# A minibinder for D-malate degradation protein R

The target sequence, from Serratia D-malate degradation protein R, is: MNELHALRVFCQVVEMEGFSQAATKMGASPQPSVTYSINQLEKQFGQSLFKRSTRRFSLTSAGERCYRTAQEILRQFDQLKNDMSGDFEPTARTAAGLR

The starting binder, an 88-residue minibinder, is: SNRANGPPVSREVIMSDVSHIVYFLENGQYEEAGNNASWLVADYDPIDPELADAMEALAEAIERGERDLSAPVRRLLREGRRLLRKLA

Here is the predicted structure of the unmutated complex.
Amino acid sequence: MNELHALRVFCQVVEMEGFSQAATKMGASPQPSVTYSINQLEKQFGQSLFKRSTRRFSLTSAGERCYRTAQEILRQFDQLKNDMSGDFEPTARTAAGLR
Amino acid sequence: SNRANGPPVSREVIMSDVSHIVYFLENGQYEEAGNNASWLVADYDPIDPELADAMEALAEAIERGERDLSAPVRRLLREGRRLLRKLA
């Protein structure tokens, strides 16, 4: 669970092209901060995902590879969650009876 | 760059960004503090280049292994408070 959240945070940082912009979009919450989540992810992978101390937002080559794979992982996980939520097409009687 | 490219950074996020750097320093987590400061340089340069400069100076001081970070931390806090006041 923490790892999937960290991947979502990472993808949001890439898509917003900024750590603080990703944090603003996701809301200040009791969740670990954006930068804290990215620190955790880089430690787990043993790789820097973002270039440091630049005036322009940029990924490392490892960061680019991570983004492509993370997008696929998250898409498939979200698909699994949707499939398990009871997305059957209900019969008319079943739909009416769920009340 | 037209620069105006994402939602504006909120005051709560600015406070959080500065506070996390200080939190890591207070807990002896200098690598994490340096990472945070160095990543945020690009974020803050278009918003407030003086705060970005303070973040960069702190990250560089950590990278050099400076034993006393008081001056770059004071600078970070000063520039953070200035930006928050500007946005009030």

The site includes the target's stretch around F19 and S20, a helical face running from T35 to K43, and a loop from R52 to F57. Binder helix 2 reaches all three, with helix 1 alongside and helix 3 meeting target R55.

All structures and changes in binding here are computed, and none has been confirmed by measurement. Each mutant is made from, and compared with, the best design so far, called the baseline. Replacements are always in the binder.

## The N-terminal loop and the two contact helices

The G6R/D17E mutant is predicted to boost affinity and becomes the baseline. Where glycine only grazed the target, R6 hydrogen-bonds to the backbone of target E17 and rests against target Q21. Binder E17 keeps the hydrogen bond to target S20 and adds packing there. Extra reach may help at either position.

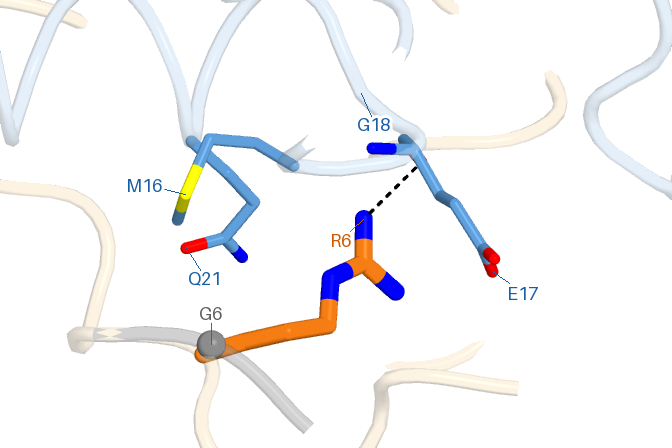
G6R near target M16, E17, G18 and Q21, with the old side chain gray, the new one orange and target residues blue. Here and below, any dashes link polar atoms that lie close in one sampled model; the text follows the consensus of the predictions, so the two can differ.

For N35D with V41I, the computed outcome is positive for binding, and both are kept. D35 preserves the hydrogen bond to target N39, while its new negative charge makes a salt bridge with target R52. Isoleucine, one carbon larger than valine, touches target S53 as well as R55.

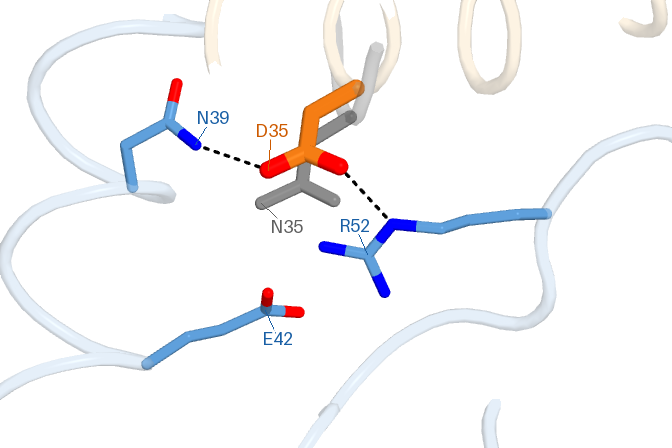
N35D beside target N39, E42 and R52.

Following V13Y, N36Q and W39Y, the modelled complex shows greatly impaired binding, so the baseline stays. Y13 gains hydrogen bonds to the target backbone but leaves target S20, and Q36 loses the bond to target N39. Y39 bonds to target E42 but gives up tryptophan's packing on target T35, I38 and N39. Binder S38 also loses its backbone bond with target S53, suggesting a shifted helix.

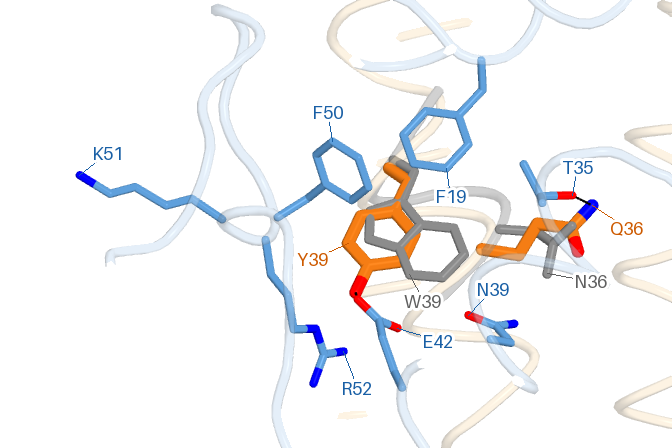
W39Y and N36Q with target F19, T35, N39, E42 and R52.

## Facing target S20 and its surroundings

E17R with A52P yields a much looser predicted binder and is dropped. No reliable bound arrangement emerges, so there are no new contacts to read. Arginine replaces the glutamate that bonded to target S20, while proline could distort helix 3 at a position that scarcely touched the target.

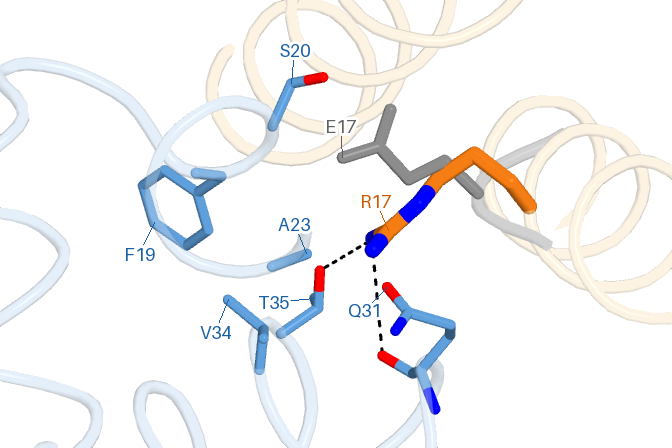
E17R near target F19, S20, Q31 and T35.

The R6V/I41V mutant is predicted to bind less favorably than the baseline and is set aside. V6 has no lasting contact, whereas arginine bonded to the backbone of target M16 and E17. V41 keeps target R55 but loses S53. Both shorter side chains plausibly fall short of their partners.

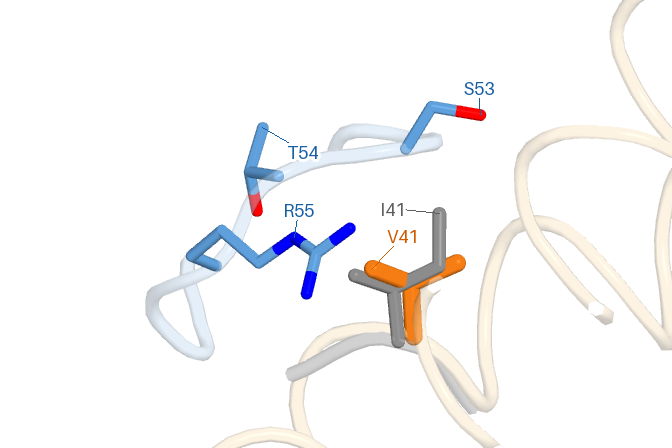
I41V beside target S53, T54 and R55.

The E17K/A52P mutant is predicted to compromise affinity severely and is discarded. Again the binder has no dependable placement. Lysine cannot accept a hydrogen bond from target S20 as glutamate can, but both positively charged replacements come with the same proline, so the charge cannot be singled out.

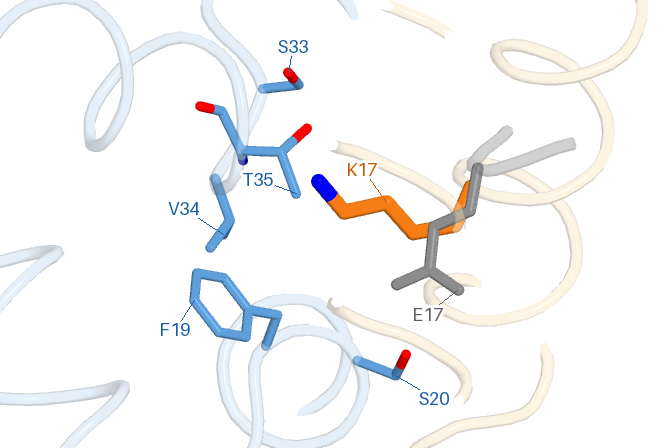
E17K laid onto the baseline's pose, near target F19, S20 and T35.

For E17Y with D43M, the computed outcome is strongly negative, and neither is kept. The new arrangement is uncertain, but the old contacts are instructive: binder D43 hydrogen-bonded to the backbone of target F19 and S20, and to the S20 side chain. Methionine is poorly suited to that role, and tyrosine removes the other carboxylate facing S20.

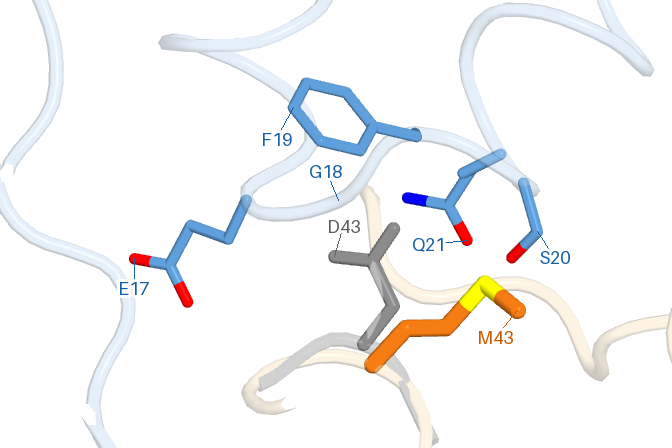
D43M beside target G18, F19, S20 and Q21.

Following E17W and E32L, predicted binding is greatly impaired, and the baseline stands. W17 lies against target F19, S20 and Q31 but lacks the hydrogen bond to S20. L32 loses the salt bridge with target K43 and only brushes target N39. Nonpolar bulk seems a poor trade for these polar contacts.

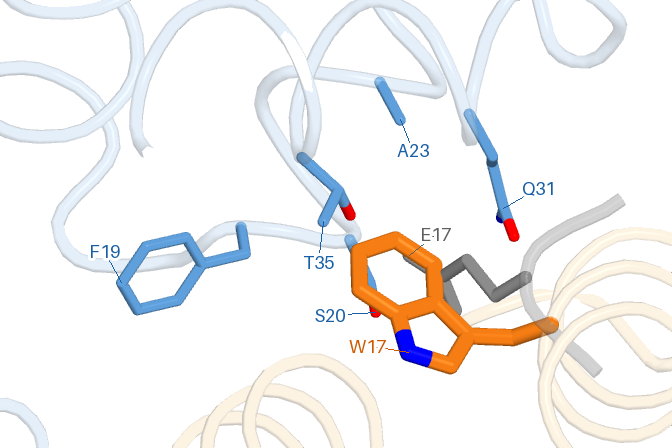
E17W among target F19, S20, Q31 and T35.

V9F with I47D gives a far looser predicted binder and is dropped. V9 had nestled against target S20 and Q21, while I47 hardly reached Q21. Phenylalanine may crowd the interface, or aspartate may disturb the binder's own packing, but without a trustworthy complex the cause stays open.

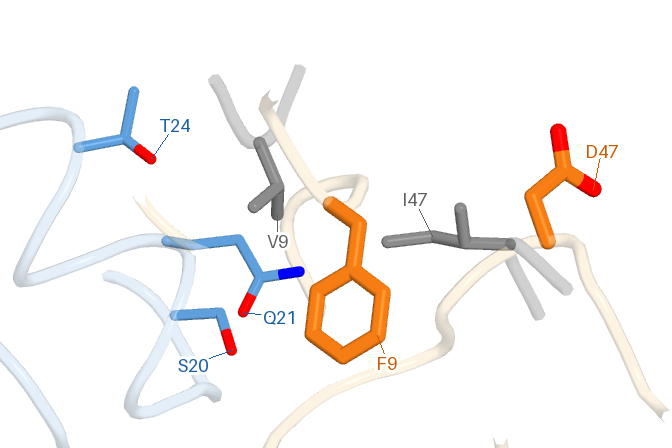
V9F and I47D laid onto the baseline's pose, near target S20, Q21 and T24.

## The target's helical face

The S10T/E32Q/W39Y mutant is predicted to bind more favorably and becomes the baseline. T10 loses a backbone hydrogen bond to target T24. Q32 trades the salt bridge with target K43 for hydrogen bonds to target N39 and Q40, plus packing on Y36 and N39. Y39 retains all of tryptophan's packing partners and adds bonds to target N39 and E42. The earlier mutant containing W39Y lost some of that packing, so tyrosine's fit apparently depends on the accompanying replacements.

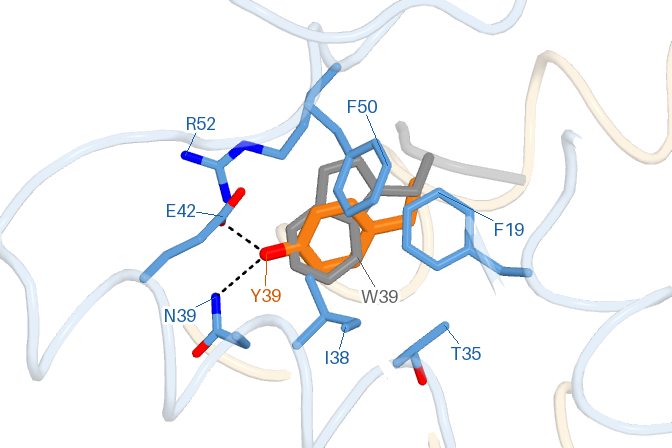
W39Y among target F19, T35, I38, N39, E42 and R52.

The R3Y/Y39R mutant is predicted to weaken affinity sharply and is discarded. Y3 loses arginine's salt bridge with target E17. R39 forms a salt bridge with target E42 and still bonds to N39, but of the ring's packing partners only target F19 remains. A flexible, charged chain probably fills this partly hydrophobic patch poorly.

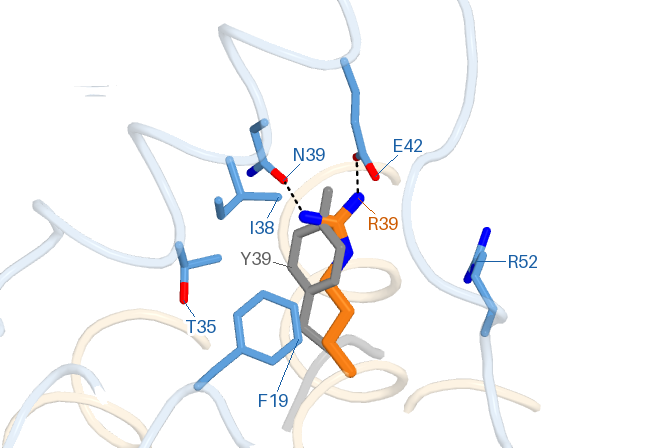
Y39R with target F19, I38, N39 and E42.

For E17D with Q32D, the computed outcome is negative, leaving the baseline in place. D17 still bonds to target S20 but no longer packs against it. D32 gains a salt bridge with target K43 while giving up target Y36, N39 and Q40. Length may matter more here than an added charge pair.

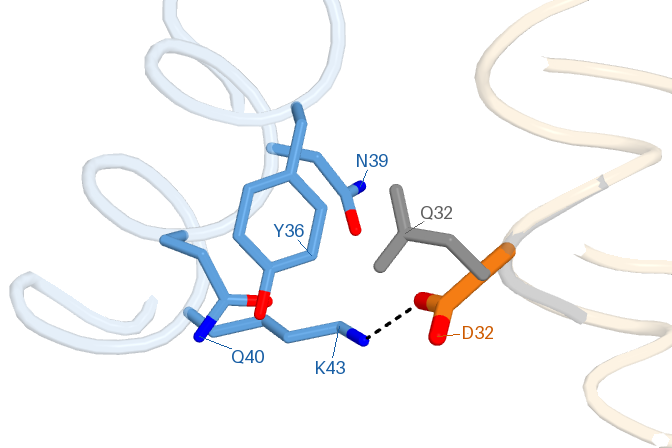
Q32D near target Y36, N39, Q40 and K43.

Following N5F and L40Q, the modelled complex shows much poorer binding, and both are dropped. Position 5 merely skims target M16 with either side chain. Q40 loosens leucine's contact with target T35, and neighboring binder Y39 loses target I38. Leucine may help seat helix 2 in a way that polar glutamine cannot.

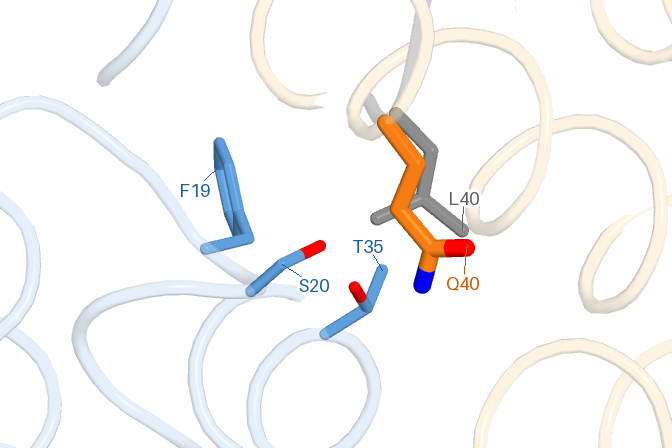
L40Q near target F19, S20 and T35.

## The loop around target R55 and the flanking contacts

Q32F with D45K yields a far looser predicted binder and is not kept. No convincing complex forms in the model. Phenylalanine cannot reproduce glutamine's hydrogen bonds, and lysine puts a positive charge where aspartate paired with target R55, which probably turns attraction into repulsion.

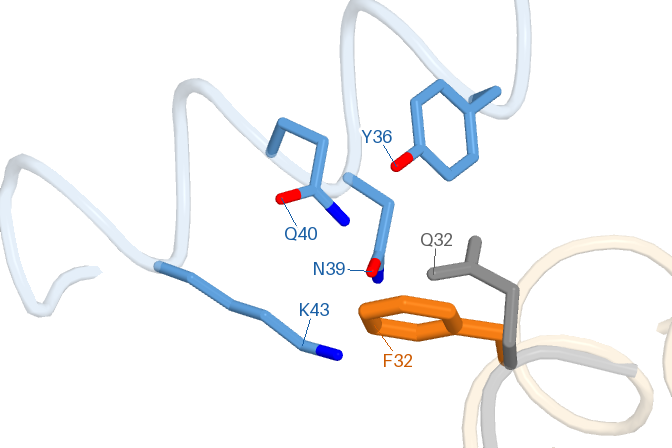
Q32F laid onto the baseline's pose, near target Y36, N39, Q40 and K43.

The D45E/A59I mutant is predicted to bind more favorably and takes over as the baseline. E45 keeps the packing and salt bridge with target R55, while I59 makes only a glancing new contact with target S53. Nearby, binder D35 and S38 gain contacts with target R52, though Q32 and N36 each lose one elsewhere. These small shifts do not clearly explain the gain.

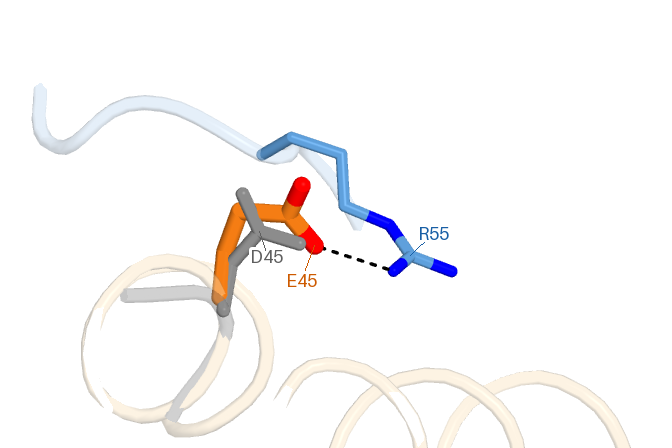
D45E beside target R55.

The D43K/P49S mutant is expected to compromise affinity heavily and is discarded. The binder again lacks a reliable placement. P49 scarcely met the target, whereas D43 held several hydrogen bonds at target F19 and S20. Like methionine, lysine cannot stand in for that carboxylate, making it the likelier cause, although neither is tested alone.

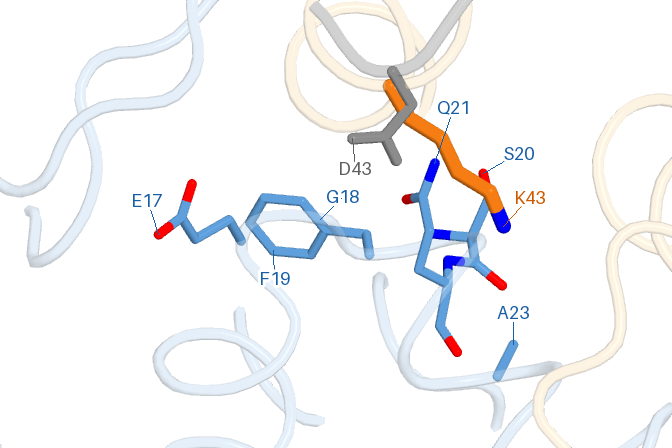
D43K laid onto the baseline's pose, near target G18, F19, S20 and Q21.

For Q32H with A52G, the computed outcome is negative, so the baseline holds. H32 keeps none of glutamine's contacts with target Y36, N39 and Q40, and binder H20 and F24 lose their packing on target S33 and Y36. Position 52 still only grazes target R55, though glycine may make helix 3 less stable.

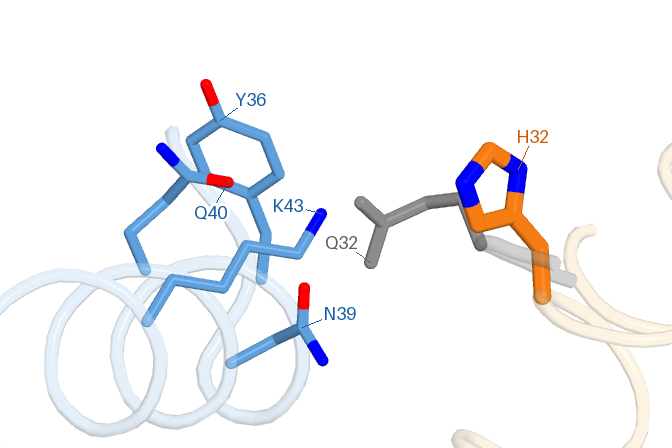
Q32H near target Y36, N39, Q40 and K43.

Following S38Y and A42V, predicted binding is greatly impaired, and neither is carried forward. Y38 still contacts target R52, and V42 adds packing on target F19. However, both backbone-to-backbone hydrogen bonds disappear, from position 38 to target S53 and from position 42 to target T54. The bulkier side chains probably hold helix 2 away from the loop.

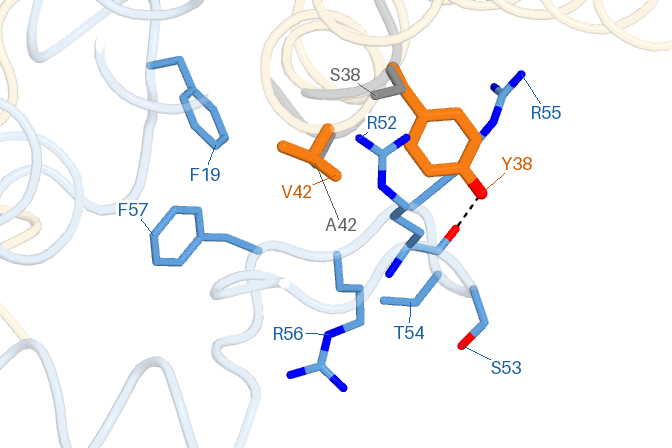
A42V and S38Y with target F19 and the loop from R52 to F57.

## What this target wants from a binder

The best design is the D45E/A59I baseline, which also carries G6R, S10T, D17E, E32Q, N35D, W39Y and V41I. It is predicted to bind far better than the starting design, with a confidently modelled interface.

Its sequence is: SNRANRPPVTREVIMSEVSHIVYFLENGQYEQAGDNASYLIADYEPIDPELADAMEALIEAIERGERDLSAPVRRLLREGRRLLRKLA

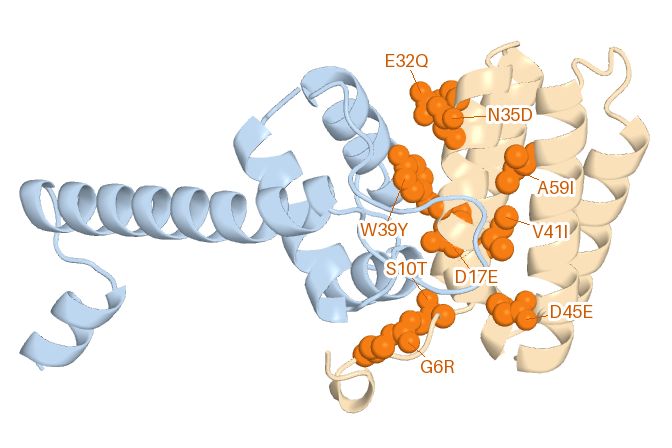
The whole final complex, with the target pale blue, the binder pale orange and side chains that differ from the start as orange spheres.

Because replacements come in groups, each preference is an inference. Around target F19 and S20, the predictions favor aspartate at binder position 43 and glutamate at 17, with arginine at 6 reaching the nearby target backbone. On the helical face, they favor an aromatic ring at 39, tyrosine in the best design, supported by leucine at 40 and a hydrogen-bonding glutamine at 32.

Along the target's arginine-rich loop, they favor acidic side chains: binder D35 for target R52, and binder E45, D53 and E56 for target R55. Isoleucine suits position 41, while small residues at 38 and 42 appear to let the backbones meet.

The predictions argue against positive charge at binder positions 39, 43 and 45, losing the carboxylate at 17 or 43, added bulk at 38 and 42, and proline at 52 in helix 3.